The target is a cytidine deaminase from the Patescibacteria group.

Target sequence: MGQERLLKLLSAAVDVRQNAYAPYSNYKVGAAILTEKGKIYTGANNEFATYSETGHAEGNAIAKAISEGEAQDKRTFIKAIAVVHEGAAASGPCGRCRQCIAEHADNALIVVATPKSEITMVTSLVSLFPYAFTPRDLGIK

Starting minibinder sequence: SKMIFILQISPNERLIFEATDKEVYVLSENKKGGKYTEKKISHEEAYKILRSAYKTVKSEVDKDNIRIFKDFLEESQ

In silico complex, binder last:
Amino acid sequence: MGQERLLKLLSAAVDVRQNAYAPYSNYKVGAAILTEKGKIYTGANNEFATYSETGHAEGNAIAKAISEGEAQDKRTFIKAIAVVHEGAAASGPCGRCRQCIAEHADNALIVVATPKSEITMVTSLVSLFPYAFTPRDLGIK
Amino acid sequence: SKMIFILQISPNERLIFEATDKEVYVLSENKKGGKYTEKKISHEEAYKILRSAYKTVKSEVDKDNIRIFKDFLEESQ
Repeated sequence: MGQERLLKLLSAAVDVRQNAYAPYSNYKVGAAILTEKGKIYTGANNEFATYSETGHAEGNAIAKAISEGEAQDKRTFIKAIAVVHEGAAASGPCGRCRQCIAEHADNALIVVATPKSEITMVTSLVSLFPYAFTPRDLGIK
Repeated sequence: SKMIFILQISPNERLIFEATDKEVYVLSENKKGGKYTEKKISHEEAYKILRSAYKTVKSEVDKDNIRIFKDFLEESQ
């Protein structure tokens, strides 16, 4: 993936973060996924008074892509994901979100950045989650 | 500023780099969890490790990640 595409992905995650609904924590997260077809889909977190109902930015970006039909041709449509928040540098996608990404990627680039587009973590799905249980473990391509 | 780079270099081992404008640290973590060697390294040592890792990794994602981290190290000098 070229530097121009990476910057576009980061910018999309920075922009969507501004739309986060986080009145209880004030912790706003934006996410952007790049698909194998070259499309970008975004999501921001959405909180509820009951924390168990909270939507994560990563999951919301994936849900948007699915609603736009991206899973119809190929289950593994995620090429890269950017996550933007103000948290500590070591705050990558949570375990649930890693599993959600692994549903739609054999591997993916993962970048975490600040709202000023300063990269704080670079990794891959496989490097972050090397022993994931995936659809391939059930025989699904 | 600080950047973390995490790279699985074999089925049983991953490298975790932590870099600031002034210092680079590398940590090796294996599958049994918790056995590791943390070491402060020079930029030249980091480039040597990254060059070797670039030859070893098979996915283009991992190669792209190595380039991104290398660019960060060059910009921080």

All structures and binding effects described here were predicted by computation, and none was measured.

## Variant 1: F5L, P11S, I68V

In the starting binder, the initial reference, Phe5 lay against target Val122, the Pro11 backbone hydrogen-bonded to target Tyr131, and Ile68 contacted target Leu6 and Val122. Replacing all three was computed to be unfavorable. Leu5 and Ser11 kept their contacts, but Val68 only grazed Val122. Thinner hydrophobic packing may have contributed, although no mutation was isolated.

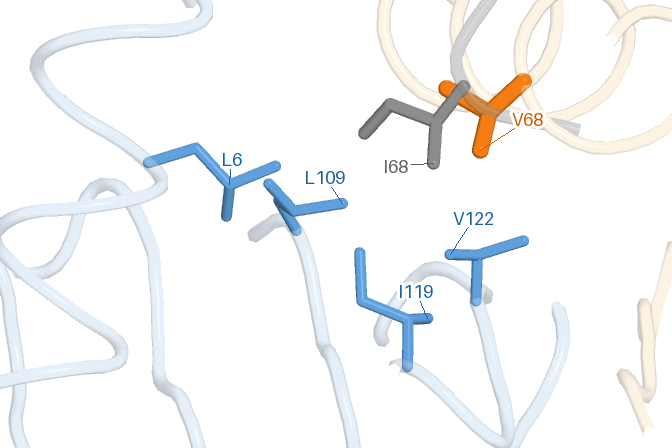
I68V near target Leu6, Leu109, Ile119 and Val122, with the old side chain gray, the new one orange and target residues blue. These views use one predicted model apiece and draw its polar contacts as dashes; the description keeps to bonds found in a majority of the models.

## Variant 2: I6V

Ile6, in the binder's first strand, contacted target Met121 and Ser127 and made backbone hydrogen bonds to Val122 and Thr123. Shortening it was computed to be unfavorable. Valine kept those bonds but exchanged Met121 for Leu128, suggesting that isoleucine's extra carbon helped fill this site.

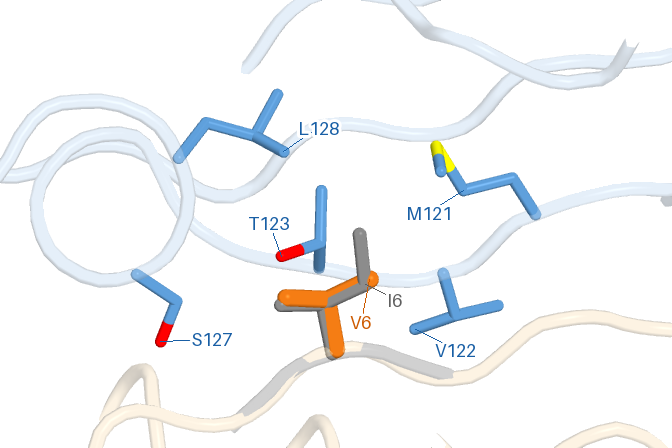
I6V beside target Met121, Ser127 and Leu128.

## Variant 3: F5I, I6G, S59T

Binder Phe5 and Ile6 lay along the target's Met121–Thr123 strand, while loop residue Ser59 brushed target Asn107. The combination was computed to be strongly unfavorable, and no reliable binding arrangement emerged. Glycine removes a packing side chain and makes strands more flexible, a plausible but unisolated cause.

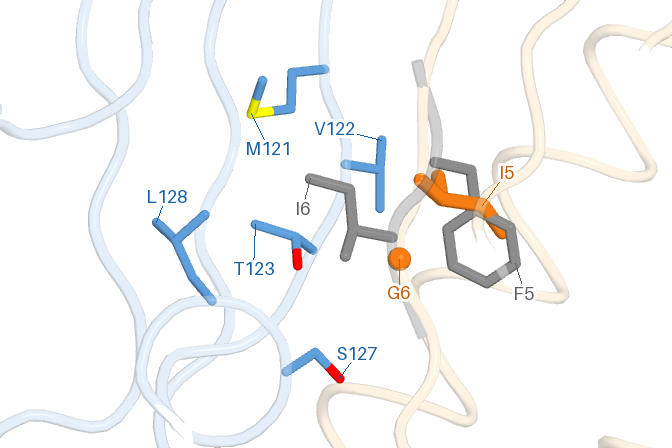
I6G and F5I, overlaid on the reference pose, near target Met121, Val122 and Thr123.

## Variant 4: F5Y, K31T, N65Y

Binder Phe5 contacted target Val122, and Lys31 rested against target Tyr131. Asn65, in the binder's second helix, touched target Leu109, Val122 and Thr123 and hydrogen-bonded to the Thr123 backbone. These mutations were computed to be strongly unfavorable, leaving the binder's placement uncertain. Two tyrosines may have crowded Val122, though K31T could also have mattered.

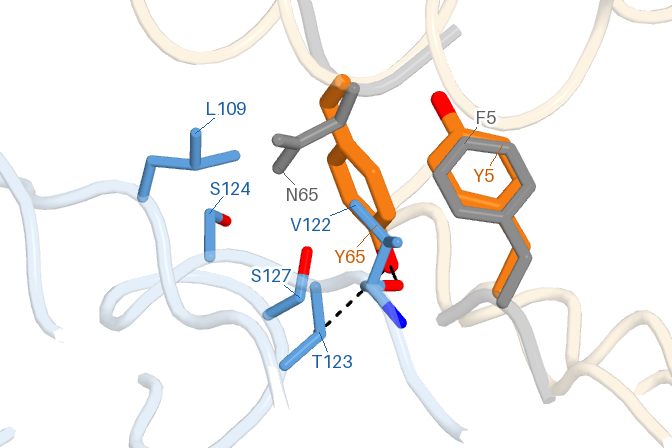
N65Y and F5Y near target Leu109, Val122 and Thr123.

## Variant 5: M3A, I6V, D62A

Binder Met3 contacted target Ile119, Ile6 lay against target Met121 and Ser127, and Asp62 hydrogen-bonded to target Ser124. The net effect was computed to be neutral, and the reference was retained. The binder adopted a different pose, with Ala3 on Val122, Val6 on Ser127 and Ala62 lacking a stable partner. The result therefore said little about these mutations in the original arrangement.

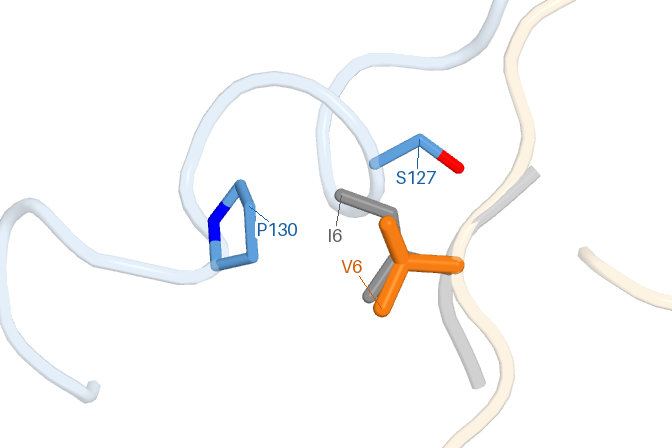
I6V near target Ser127 and Pro130, with the old binder overlaid on the new pose.

## Variant 6: D62L

Asp62, in the binder's second helix, hydrogen-bonded to target Ser124. Leucine alone was computed to be strongly unfavorable. It found no lasting contact, and binder Ile6 lost target Met121. In this pose, the site probably needed a polar partner for the serine hydroxyl.

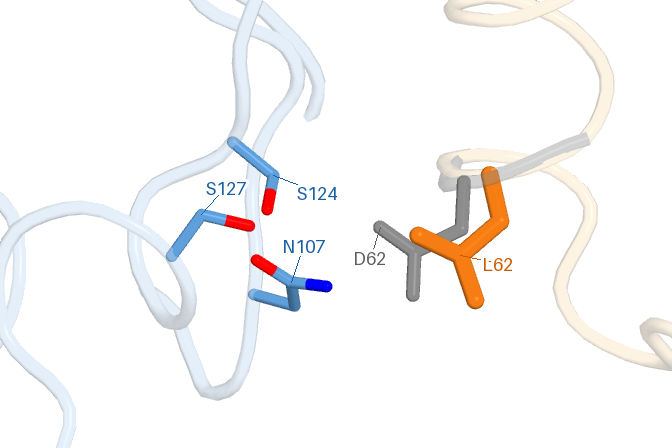
D62L near target Asn107, Ser124 and Ser127.

## Variant 7: D64H

Binder Asp64 hydrogen-bonded to the backbone of target Met1. The change to histidine was computed to be unfavorable. That bond survived, but binder Val61 lost target Ala108, and Asn65 lost its packing against target Leu109 and Thr123. The bulkier ring may have unsettled the helix's fit.

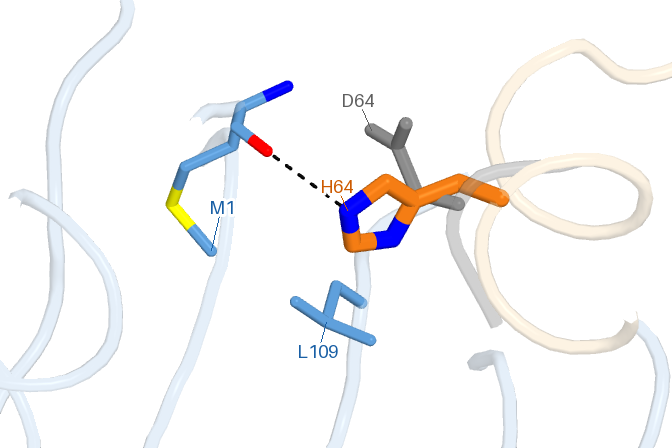
D64H near target Met1 and Leu109.

## Variant 8: M3D, P11A, I68K

Binder Met3 and Ile68 made hydrophobic contacts with target Ile119 and with Leu6 and Val122, respectively, while Pro11 bonded to target Tyr131 through its backbone. Together, the mutations were computed to be strongly unfavorable, and no dependable pose was found. Placing charges against nonpolar surfaces was a likely cost, though the individual effects remained unresolved.

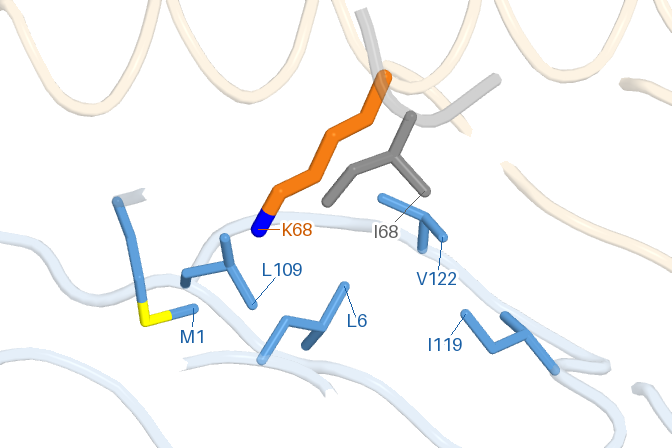
I68K, overlaid on the reference pose, near target Leu6, Leu109 and Val122.

## Variant 9: Q8L

Gln8, in the binder's first strand, lay against target Ser127 and Pro130 and made a backbone hydrogen bond to Ser127. Leucine was computed to be favorable, and this variant became the reference. It preserved those contacts, while binder Arg14 gained a bond to the target Leu128 backbone and the binder's second helix shed some packing. A nonpolar side chain probably suited the proline ring better than an amide did.

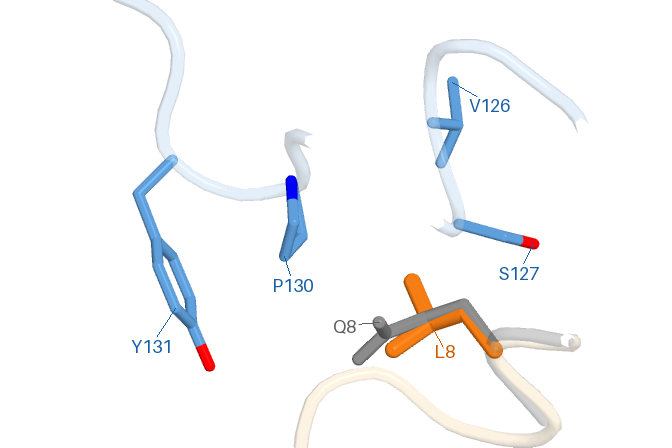
Q8L beside target Ser127 and Pro130.

## Variant 10: I4E

Binder Ile4 contacted target Ala89, Ala90 and Met121 and paired its backbone with Thr120 and Val122. Glutamate was computed to be neutral and was not adopted. The side-chain packing disappeared while the strand pairing persisted, suggesting that this position contributed mainly through its backbone.

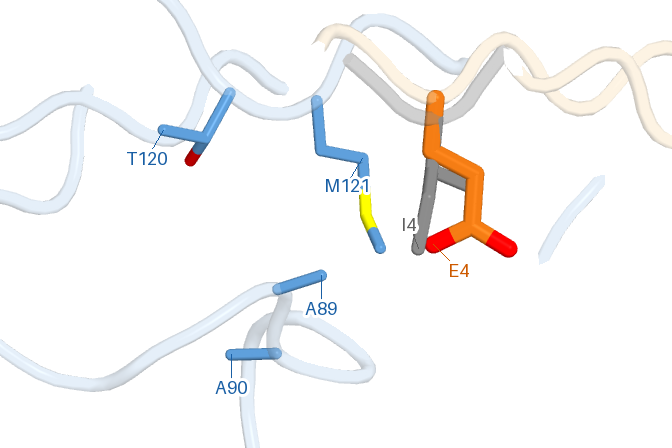
I4E near target Ala89, Ala90, Thr120 and Met121.

## Variant 11: I68T

In the current reference, binder Ile68 contacted target Val122. Substituting threonine was computed to make little difference, so isoleucine stayed. Thr68 had no persistent contact, while binder Val61 gained target Ser124. Packing from position 68 thus appeared dispensable in this background.

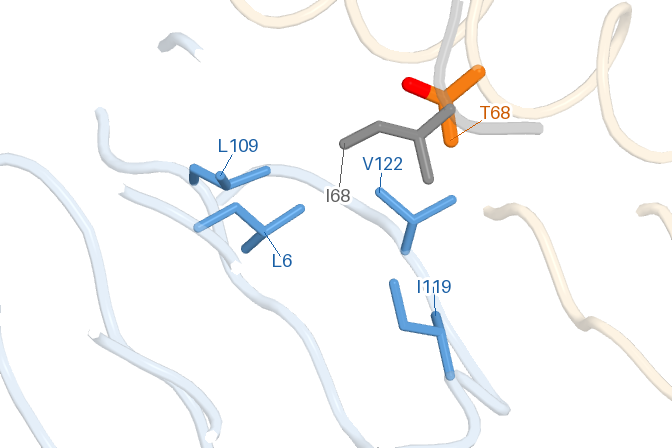
I68T near target Leu6, Leu109 and Val122.

## Variant 12: V61I

Val61, in the binder's second helix, contacted target Leu109. Enlarging it was computed to be favorable, and Ile61 joined Leu8 in the reference. Isoleucine also reached target Asn107 and Ala108, so its extra carbon probably covered this loop-to-strand segment more fully.

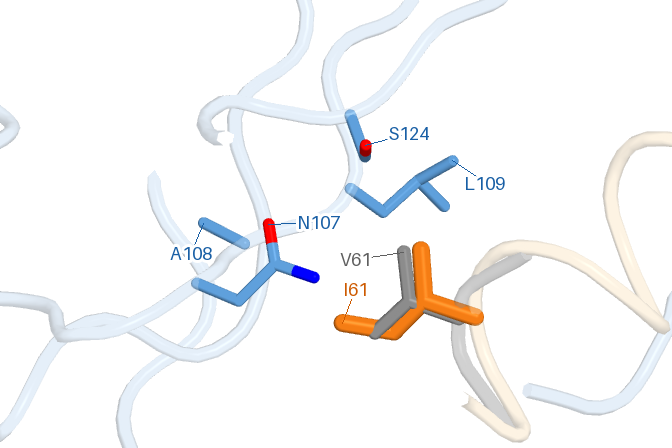
V61I against target Asn107, Ala108 and Leu109.

## Variant 13: M3V

Met3, in the binder's first strand, rested on target Ile119. Valine there was computed to be unfavorable. It still touched Ile119, and other binder residues gained packing, so the contacts did not explain the result.

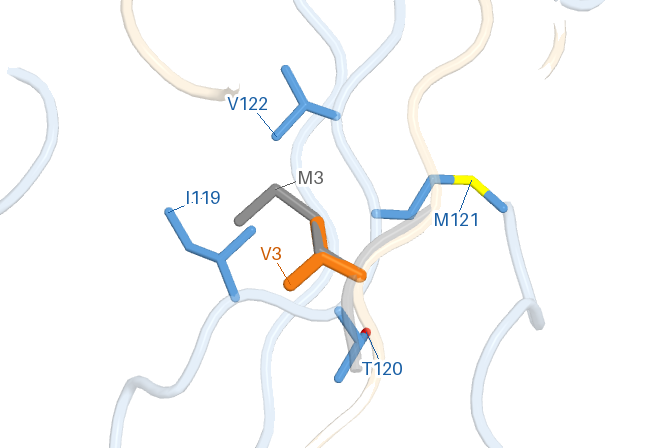
M3V near target Ile119 and Val122.

## Variant 14: R14Q

From the binder's second strand, Arg14 hydrogen-bonded to the backbone of target Ser127 and Leu128. Its replacement was computed to be strongly unfavorable. Glutamine kept only the Ser127 bond, while binder Ile4 lost target Met121 and Ile6 lost Ser127. Arginine's reach and positive charge probably suited the backbone carbonyls at the end of this short target helix.

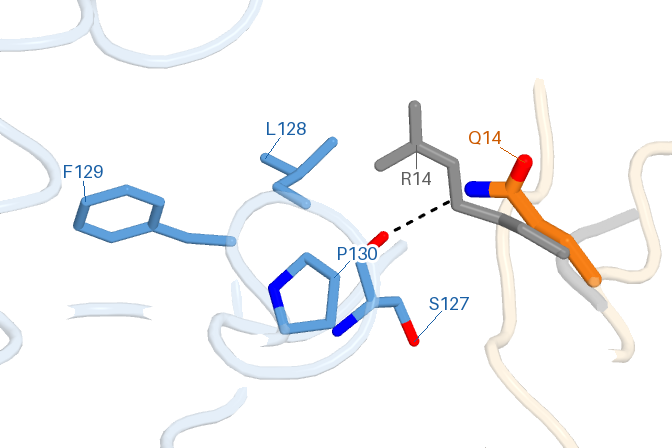
R14Q near target Ser127 and Leu128.

## Variant 15: K2R, F5L, N65V

Binder Lys2 skimmed target Ile119 and Thr120, Phe5 and Asn65 contacted target Val122, and Asn65 also bonded to the Thr123 backbone. This set was computed to be favorable, and all three mutations entered the reference. Arg2 and Leu5 touched the target only lightly, whereas Val65 sat against Val122 and Thr123. Binder Ser59 and Asp62 gained hydrogen bonds to target Asn107, and Ile6 reached target Leu128, although Arg14 lost its bond there. A compact nonpolar residue at position 65 may have seated the helix better, but no single mutation could be credited.

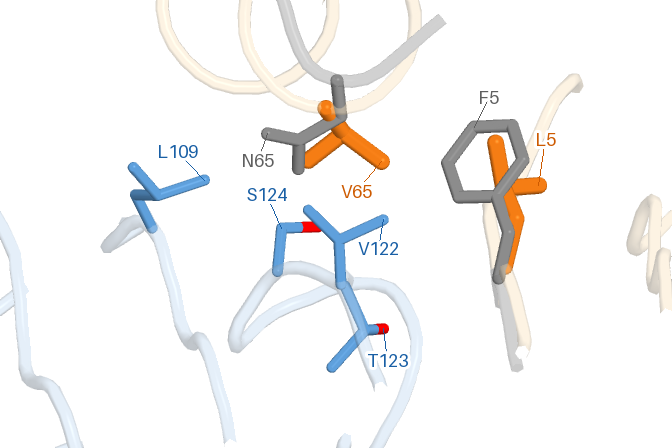
N65V and F5L near target Leu109, Val122 and Thr123.

## Variant 16: N12A

Binder loop residue Asn12 had no consistent target partner. Alanine was computed to be neutral and was not kept. It also stayed clear of the target, as expected of a position outside the interface.

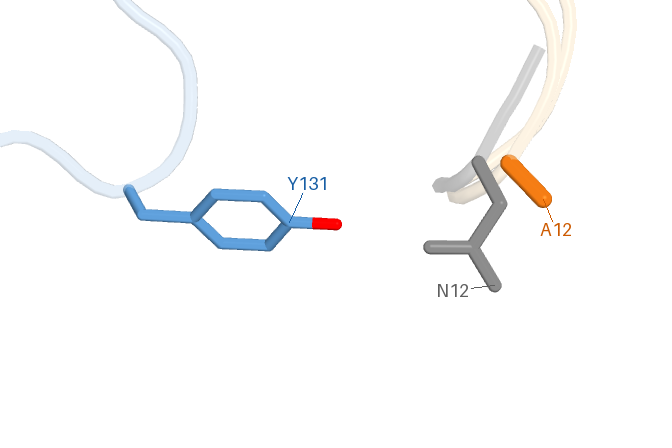
N12A shown with target Tyr131.

## Variant 17: M3Q, I61T, S76N

Binder Met3 contacted target Ile119 and Val122, Ile61 covered target Asn107 through Leu109, and Ser76 had no regular partner. The combination was computed to be neutral, leaving the reference unchanged. Gln3 and Thr61 hydrogen-bonded to the backbones of Ile119 and Asn107, respectively, and still packed against the target, while Asn76 remained unengaged. The new bonds may have offset the reduced hydrophobicity.

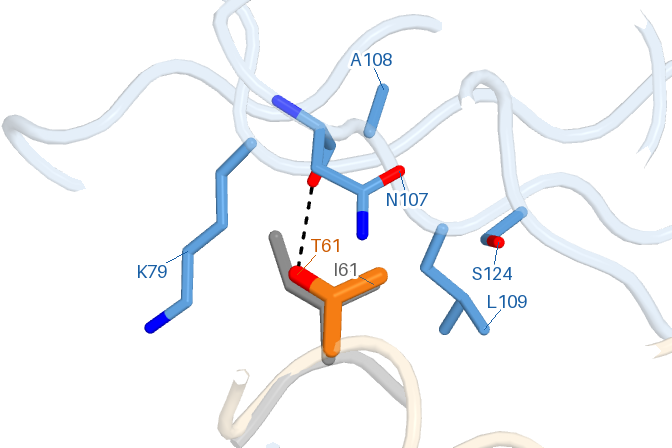
I61T beside target Asn107, Ala108 and Leu109.

## Final design and target preferences

The best design was variant 15, carrying K2R, F5L, Q8L, V61I and N65V. It was computed to be far more favorable than the starting binder, with a confidently modelled interface.

Final sequence: SRMILILLISPNERLIFEATDKEVYVLSENKKGGKYTEKKISHEEAYKILRSAYKTVKSEIDKDVIRIFKDFLEESQ

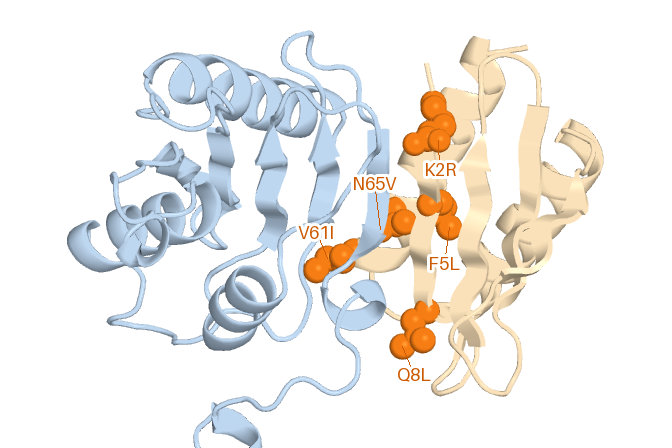
The final complex, with the target pale blue, the binder pale orange and side chains differing from the start as orange spheres.

The predictions favored a binder strand paired with target Thr120 through Thr123, using the backbones of binder residues 4 and 6. Along that strand, they preferred methionine over valine at position 3 beside target Ile119, isoleucine at 6 against Met121, and leucine at 8 near Ser127 and Pro130. Position 4 tolerated glutamate. From the neighboring strand, Arg14 was preferred for bonding to the target backbone around Ser127.

On the binder's helix, the predictions favored isoleucine over valine at 61 against target Asn107 through Leu109, aspartate at 62 for Ser124, and aspartate over histidine at 64 beside Met1. Valine at 65, against target Val122 and Thr123, was supported only as part of a combination, and position 68 tolerated threonine.

The clearest changes to avoid were leucine at binder position 62 and glutamine at 14. Glycine at 6, tyrosines at 5 and 65, and charges at 3 and 68 were also suspect, although each was tested only alongside other mutations.